# A helical minibinder against a family I36 peptidase inhibitor

Our target was a protein of peptidase inhibitor family I36, from Amycolatopsis.

Its sequence was: MIHARTGRHARRGRGITALSLAIGLSFATAPTAAAAAPEEHCVYSVTSQTYDCYDTVDQAHARGERLASASAEIIGGMVFEHINYGGRSLTLLVPEPCPKNDLVDFWFPLEDHVLRNEISSVQGWSTCWVWLYRQDGSREGPYRGDHADVGSHINDETWVVGLS

The starting binder, a 73-residue miniprotein, was: MTHKQLVIFFKNFLENDGFMSEDVEKVLKKMEKSTDPDEQEELLLELAELMKDHPRVHQALTQIISKFLEDNQ

The two are predicted to dock like this:
């Protein structure tokens, strides 16, 4: 568990949204959505183009499966902050199993607070293979199935995830 | 991400995924030379428009462009 980190960001006192004030050392911005501290385990729906974040990977995974049932989406992949599927996580929902057409079919531009430059392990789900794009648009992959370590050549360098 | 970085990103991204065409290459070359922010934005939109017949790519480009503009505010 990330002991020191629970005290800083995972403070669920985000009921303090109104308390955006607390980060208002500099008032210069009105960071509406940014005032909410994201949980460590997120789900991204390509259909809604939004993130929903949860305290545990089990909650994120269960939500992703429930959304897949209810919204005709499926889990296409998962990406993780640390090797061996550790740390923060992002579950990627797609509207269909990846077509095996020799093309990347879905892309997920990462946000700074959601694993941008922090991906170390990945899992391909639902026929999908994972591609990792650097800031310069070069890519590594495909990663088929479970990869506990994406390799030093791409580790912590991903800006966009692709599923093929 | 700076304008130069975004040009490099799209050159590699579109080439890797099979969307480089003569028209795309011409727009990317104009973007590479441009120093006018208004022209740069117009060229980004033109690049996305070239992908309109490929909805998934068009969506991805639009998302990336939106992030770039937001990050540079």
């Amino acid at each position: 568990m990330i002991h020191a980190r629970t005290g800083r960001h995972a403070r669920r006192g985000r009921g303090i949204t109104a308390l955006s004030l607390a980060i208002g050392l500099s008032f210069a911005t009105a960071p509406t959505a940014a005032a909410a501290a994201p949980e460590e385990h997120c789900v991204y729906s390509v259909t809604s183009q939004t993130y929903d974040c949860y305290d545990t990977v089990d909650q994120a995974h269960a939500r992703g499966e429930r959304l897949a049932s209810a919204s005709a989406e499926i889990i296409g992949g998962m990406v993780f902050e640390h090797i061996n599927y550790g740390g923060r996580s992002l579950t990627l929902l797609v509207p269909e199993p990846c077509p095996k057409n020799d093309l990347v079919d879905f892309w997920f531009p990462l946000e700074d607070h959601v694993l941008r430059n922090e991906i170390s392990s990945v899992q391909g789900w639902s026929t999908c293979w994972v591609w990792l794009y650097r800031q310069d648009g070069s890519r590594e992959g495909p990663y088929r199935g479970d990869h506990a370590d994406v390799g030093s050549h791409i580790n912590d360098e991903t800006w966009v995830v692709g599923l093929s | 991400m700076t304008h130069k970085q975004l040009v490099i990103f799209f050159k590699n991204f579109l080439e890797n995924d099979g969307f480089m065409s003569e028209d795309v290459e011409k727009v990317l070359k104009k973007m590479e030379k441009s120093t006018d922010p208004d022209e740069q934005e117009e060229l980004l939109l033109e690049l996305a428009e070239l992908m309109k017949d490929h909805p998934r790519v068009h969506q991805a480009l639009t998302q990336i462009i939106s992030k770039f503009l937001e990050d540079n505010q």

The site lay mostly on the target's strands, where Trp107, Tyr133 and Pro109 offered rings to pack against, with Arg139, Glu111 and the Gln135–Asp136 loop nearby. The binder met it mainly with helices 1 and 4.

Every structure and outcome here was computed, by comparing predicted interfaces, and none was measured. Each variant was judged against the parent sequence, meaning the best design up to that point.

## 1. F10L and L28I

We begin with F10L and L28I, whose predicted outcome was a gain of affinity. Neither position, in binder helices 1 and 2 respectively, touched the target steadily before or after. Elsewhere, the binder's Phe19 and Arg56 picked up the target's Trp107 and its Phe9 reached Gln135, while its Lys67 drew back from Glu111. Perhaps the helices settled differently, though we cannot separate the substitutions. Both were carried forward.

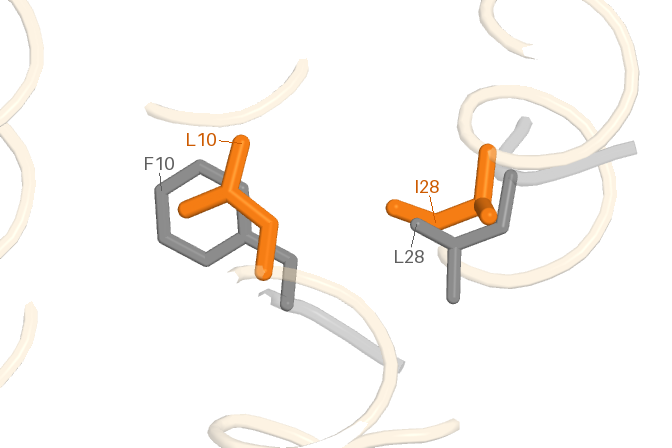
F10L and L28I, with no target residue near enough to draw; in the close-ups, old side chains are gray, new ones orange and target residues blue. Throughout, dashed lines are the polar contacts of just the one model drawn; the text follows the consensus of the predictions, so the two can differ.

## 2. M1I and K67R

M1I with K67R rendered the binder less sticky in the model. At the binder's N-terminus, isoleucine kept methionine's contacts with the target's Gln135 and Trp159. In helix 4, lysine had only grazed the target's Glu111, whereas arginine formed a salt bridge with it and lay against Pro109. Despite further gains elsewhere, the binder's Phe19 and Arg56 let go of Trp107, and its Gln59 lost a hydrogen bond to Gln49. Those losses may have mattered more, and the parent sequence stayed.

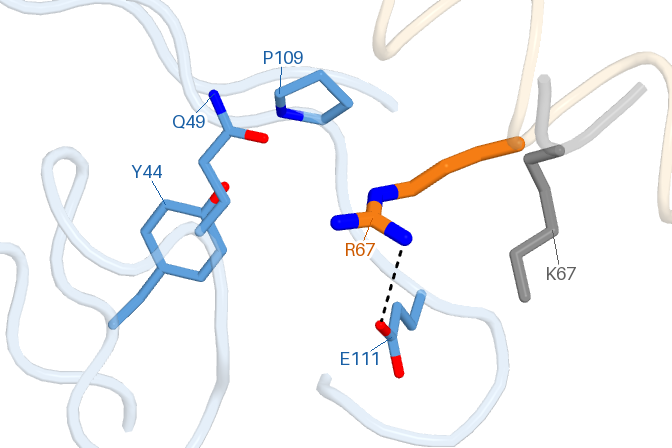
K67R beside the target's Tyr44, Gln49, Pro109 and Glu111.

## 3. F13E and D17Y

The short version for F13E and D17Y was that binding would likely be far worse. In the parent sequence, both helix 1 residues rested on the target's Trp107 and Tyr133, and Asp17 also hydrogen-bonded to Tyr133 and paired with Arg139. The variant could not be placed reliably. Putting a charge against aromatic rings and removing a salt bridge were both plausible causes.

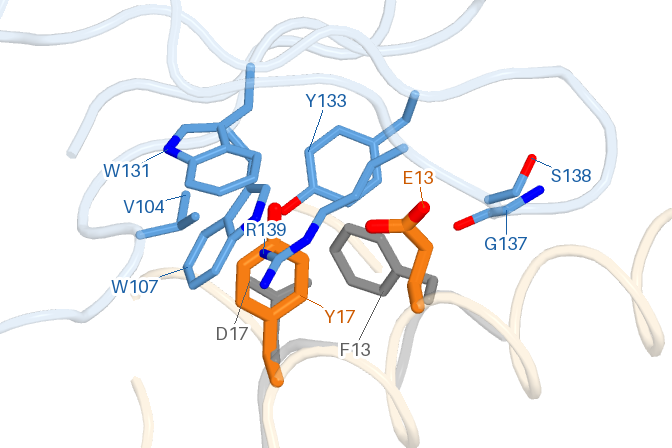
D17Y and F13E laid onto the parent pose, near the target's Trp107, Tyr133 and Arg139.

## 4. D17Q, R56L, Q59Y and Q63W

The predicted affinity conferred by D17Q, R56L, Q59Y and Q63W trailed far behind that of the parent sequence. No trustworthy pose emerged. Besides neutralizing the binder's Asp17, the variant altered helix 4, where Arg56 had lain on the target's Phe106 and Trp107, Gln59 had hydrogen-bonded to Gln49 and the Val46 backbone, and Gln63 to Tyr44. Bulky rings may have fitted poorly among those polar partners.

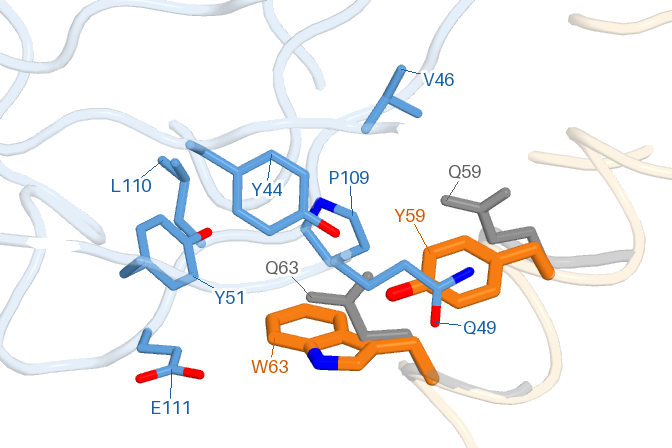
Q63W and Q59Y laid onto the parent pose, near the target's Tyr44, Val46, Gln49 and Pro109.

## 5. R56N

Next came R56N, a predicted improvement on the parent sequence. Like arginine, asparagine at this helix 4 position sat against the target's Phe106 and Trp107, but it added a hydrogen bond to the backbone of Asp105. A short amide has less flexibility to give up on binding, and it apparently suited that stretch of strand. With only one substitution, we can assign the credit, and Asn56 was retained.

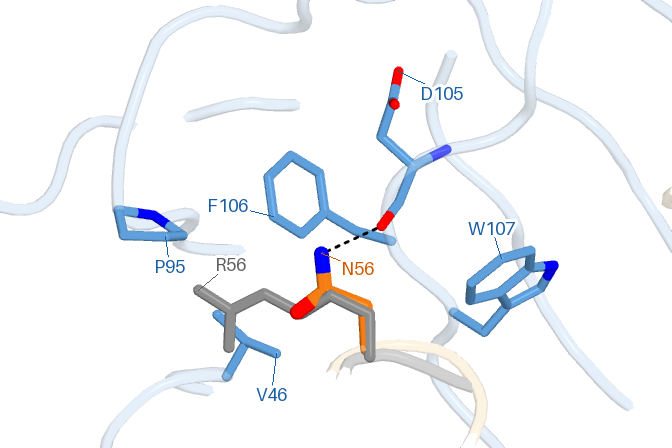
R56N beside the target's Asp105, Phe106 and Trp107.

## 6. F9I, D17E, A60S and Q63E

Swapping in F9I, D17E, A60S and Q63E was expected to leave a much weaker binder. The model found no convincing arrangement. The binder's Phe9 had covered the target's Gln135, Asp136, Gly137 and Val160, a span isoleucine might not match. Glutamate kept the charge at position 17 but lengthened its reach, and at 63 it put an acid near the target's Glu111. Ala60 had only brushed Trp107 and Pro109. We cannot single out a cause.

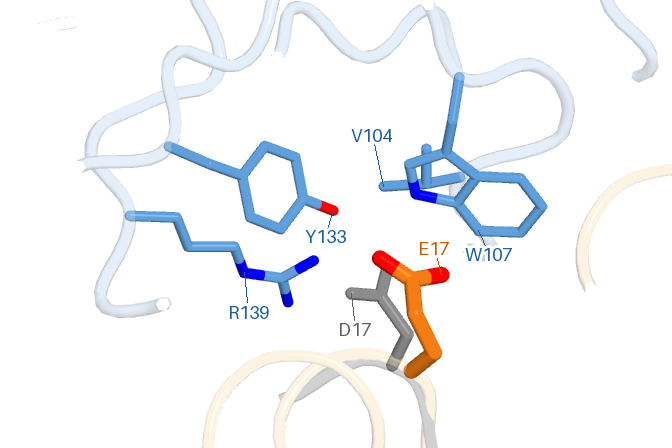
D17E laid onto the parent pose, near the target's Trp107, Tyr133 and Arg139.

## 7. F9T, N12R, F13Y and A60F

For F9T, N12R, F13Y and A60F, the predicted outcome was a large loss of affinity. The pose became uncertain. In the binder, threonine removed the ring at position 9, arginine displaced an asparagine that had hydrogen-bonded to the target's Asp136 backbone, and tyrosine added a hydroxyl at 13. Phenylalanine at 60 may also have crowded the target's Trp107 and Pro109.

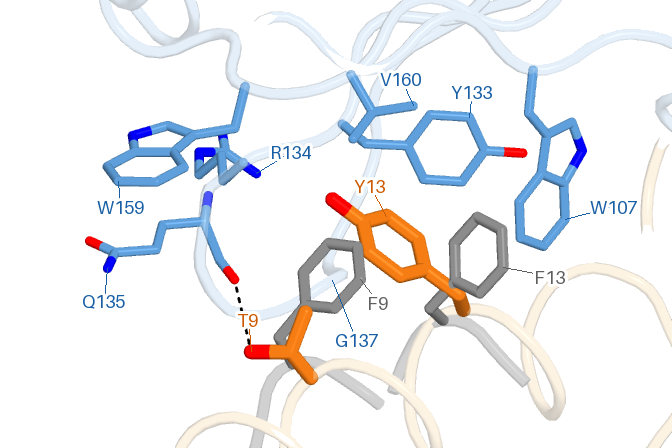
F13Y and F9T near the target's Trp107, Tyr133, Gln135 and Val160.

## 8. E15K

In the model, E15K made the binder about as sticky as before. This helix 1 position had no lasting contact with the target as either glutamate or lysine, which probably explains why reversing its charge mattered so little. We stayed with Glu15.

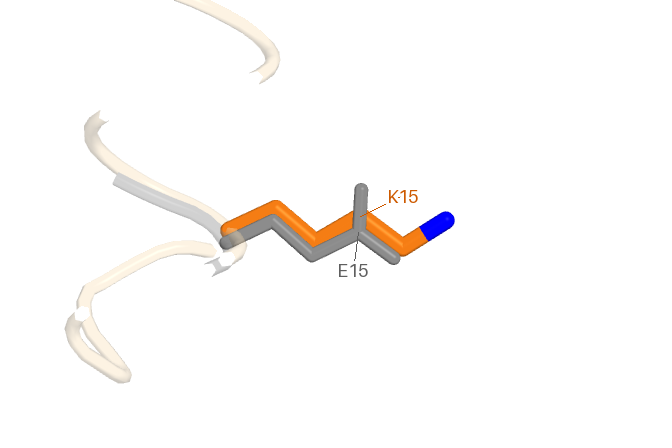
E15K, with no target residue close enough to appear.

## 9. N12F, F13M, D17N and Q59N

For N12F, F13M, D17N and Q59N, the short version was much poorer predicted binding. The binder shifted on the site. Its Met13 reached the target's Gly137 and Val160 as well as the aromatic pair, and its Asn17 kept the Tyr133 hydrogen bond and gained a backbone one with Val104. But the salt bridge to Arg139 vanished, as did the hydrogen bonds from binder positions 12, 56 and 59. New packing apparently could not make up for those polar anchors.

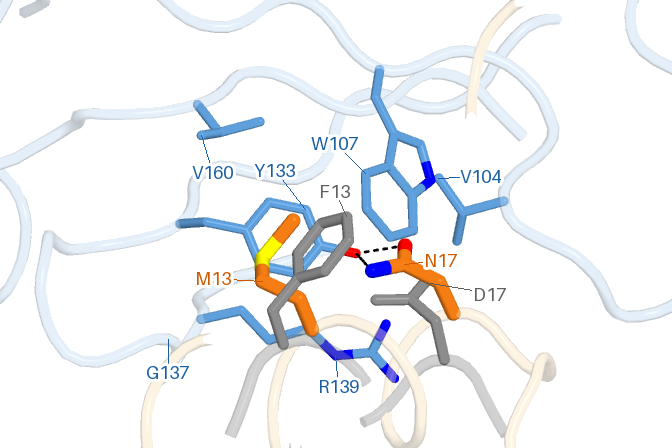
D17N and F13M near the target's Val104, Trp107, Tyr133 and Arg139.

## 10. Q5L and F19V

With Q5L and F19V, computed affinity fell well short of the parent sequence. No dependable complex was predicted. The binder's Gln5, in helix 1, had scarcely met the target's Gln135, while its loop residue Phe19 had leaned on Trp107. Losing that ring seems the likelier cause, although neither substitution was tried alone.

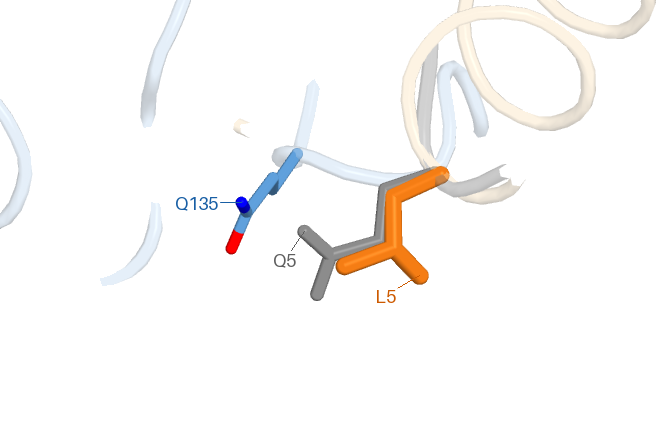
Q5L laid onto the parent pose, beside the target's Gln135.

## 11. M1L, F13R, N16K and Q63N

M1L, F13R, N16K and Q63N amounted to a steep predicted regression. The binder's position was left unresolved. Its Asn16, in helix 1, had hydrogen-bonded to the target's Gly137 backbone and rested on Arg139, so positive charges at 13 and 16 may have been repelled by that arginine. Shortening Gln63 also risked its bond to the target's Tyr44, while leucine was a milder change for Met1.

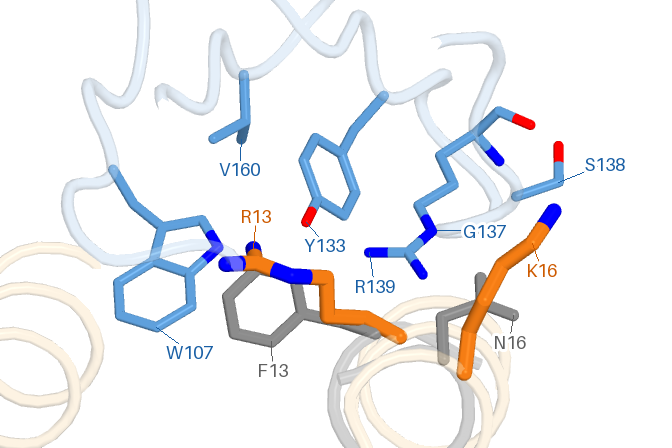
F13R and N16K laid onto the parent pose, near the target's Trp107, Tyr133, Gly137 and Arg139.

## 12. I8V, F13Y, N56K and V57L

Introducing I8V, F13Y, N56K and V57L gave what was predicted to be a far weaker binder. There was no reliable pose to inspect. In the parent sequence, the binder's Ile8 had touched the target's Asp136, and its Phe13 and Val57 had met Trp107. Giving up the hydrogen bond from Asn56 may have hurt, as may the hydroxyl at 13, but their effects could not be separated.

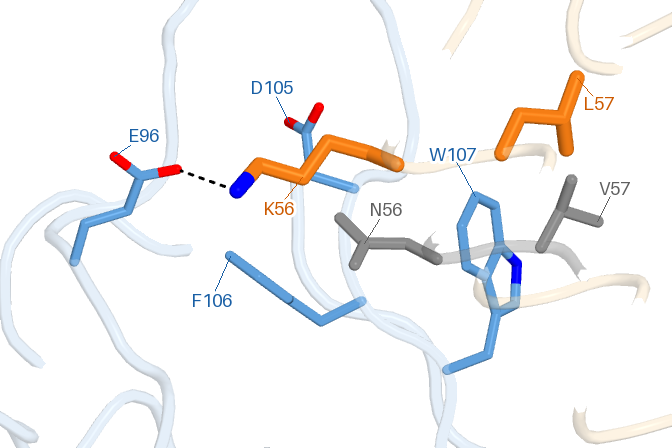
N56K and V57L near the target's Asp105, Phe106 and Trp107.

## 13. V57M, L61I, Q63R and F68Y

V57M, L61I, Q63R and F68Y, all in helix 4, brought a predicted gain of affinity. Methionine kept valine's contact with the target's Trp107, and positions 61 and 68 stayed off the interface. Arginine at 63 remained on Pro109, exchanging the Tyr44 hydrogen bond for one to the Gln49 backbone and a salt bridge with Glu111. Meanwhile, the binder's Phe13 reached Val160 and its Gln59 lost a hydrogen bond to Gln49. The new charge pair was an appealing explanation, though never isolated. All four substitutions entered the parent sequence.

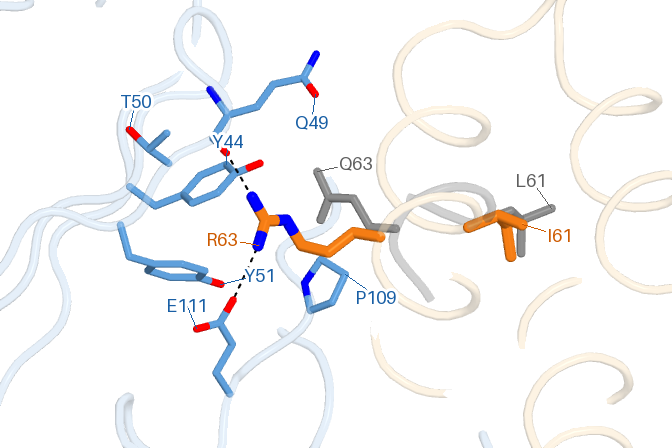
Q63R and L61I near the target's Tyr44, Gln49, Pro109 and Glu111.

## 14. M57Y

M57Y left the modelled binder roughly as sticky as its parent. Tyrosine lay against the target's Trp107 just as methionine had, and the binder's Ala60 now touched that ring too. The position seemed to have room for either side chain, with no clear benefit from an aromatic one. Met57 remained.

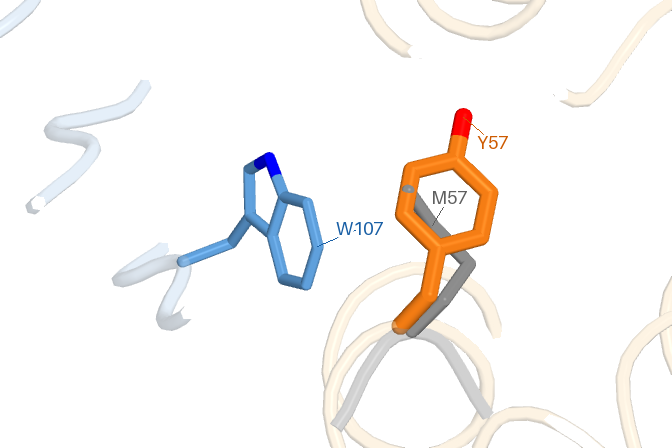
M57Y against the target's Trp107.

## 15. M1K and F9L

In short, M1K with F9L would likely bind far worse. The binder's Lys1 held on to the target's Trp159 but lost Gln135. Its Leu9 kept Gln135 and Asp136 but missed Gly137 and Val160, suggesting that the smaller side chain underfilled this patch. Over in helix 4, Arg63 also lost its salt bridge to the target's Glu111.

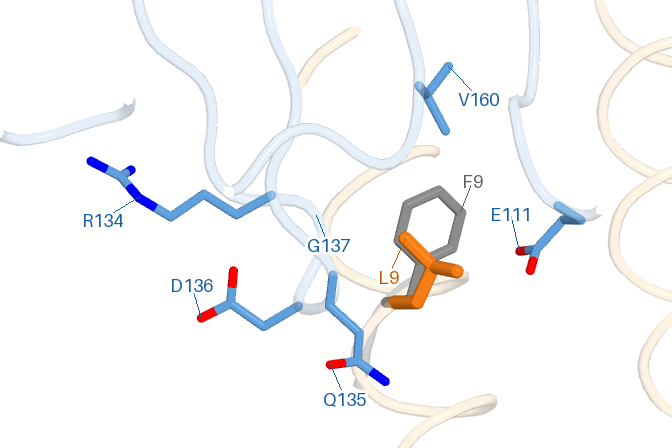
F9L near the target's Gln135, Asp136, Gly137 and Val160.

## 16. Q5I, F13W, D17N and R63Y

The affinity predicted for Q5I, F13W, D17N and R63Y lagged far behind the parent sequence. The binder's Ile5 settled on the target's Gln135, and its Trp13 kept the aromatic pair but lost Val160. Asn17 hydrogen-bonded to the target's Trp107 and Tyr133, while Tyr63 lay on Pro109 and Glu111 without arginine's bond to Gln49. Neither neutral residue could form a salt bridge, and losing those to Arg139 and Glu111 plausibly outweighed the gains.

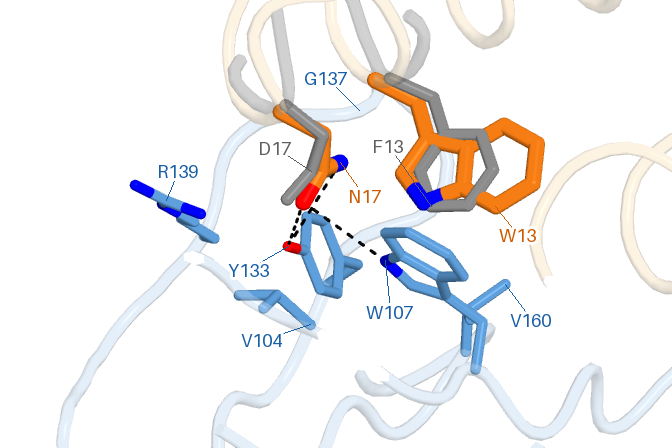
D17N and F13W near the target's Trp107, Tyr133, Arg139 and Val160.

## 17. I8T, F9L, N12K and F19T

I8T, F9L, N12K and F19T marked a large predicted step back. The model could not settle on a binding mode. Binder positions 8, 9 and 12 had all engaged the target around Asp136, and Phe19 had met Trp107. Reducing hydrophobic surface while replacing the hydrogen-bonding Asn12 may have loosened both patches.

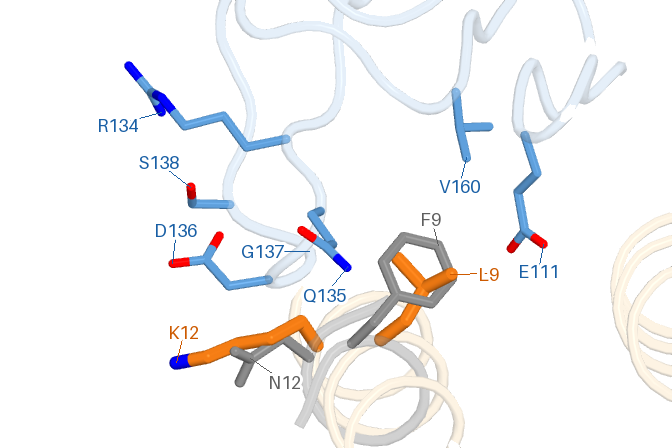
F9L and N12K near the target's Gln135, Asp136, Gly137 and Val160.

## What this target wanted

The best design was variant 13, carrying F10L, L28I, R56N, V57M, L61I, Q63R and F68Y. It had a confidently modelled interface and was predicted to bind far better than the starting design.

Its sequence was: MTHKQLVIFLKNFLENDGFMSEDVEKVIKKMEKSTDPDEQEELLLELAELMKDHPNMHQAITRIISKYLEDNQ

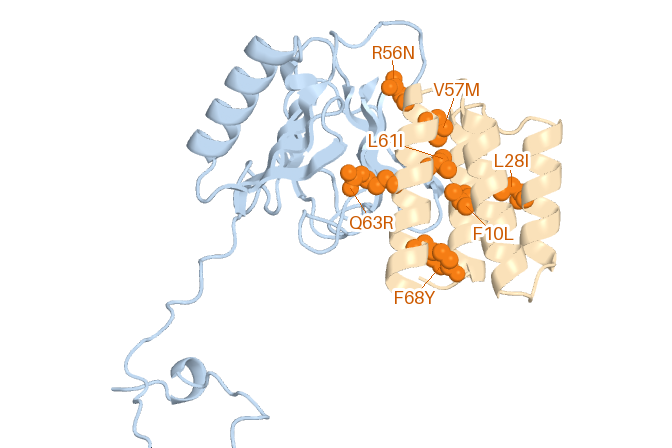
The final complex, with the target pale blue, the binder pale orange and side chains that differ from the start shown as orange spheres.

So what did the predictions favor? They favored surrounding the target's Trp107 with hydrophobic side chains: phenylalanine at binder positions 13 and 19, and methionine or tyrosine at 57. The binder's Phe9 covered the target's Gln135–Gly137 stretch and Val160, flanked by Met1 and Ile8, while its small Ala60 and Ile64 met Pro109.

Around that packing, they favored well-matched polar groups. The binder's Asn12, Asn16, Asn56 and Gln59 hydrogen-bonded to target backbone, with Asn56 the only gain traced to a single substitution. Its Asp17 paired with the target's Arg139, and its Arg63 with Glu111.

Every variant that replaced the binder's Phe9, Phe13, Asp17 or Phe19 fared far worse in the predictions, although always alongside other substitutions. With that caution, the predictions argued against shrinking those rings, altering Phe13 even to another aromatic, or trading the salt bridges and backbone hydrogen bonds for extra bulk.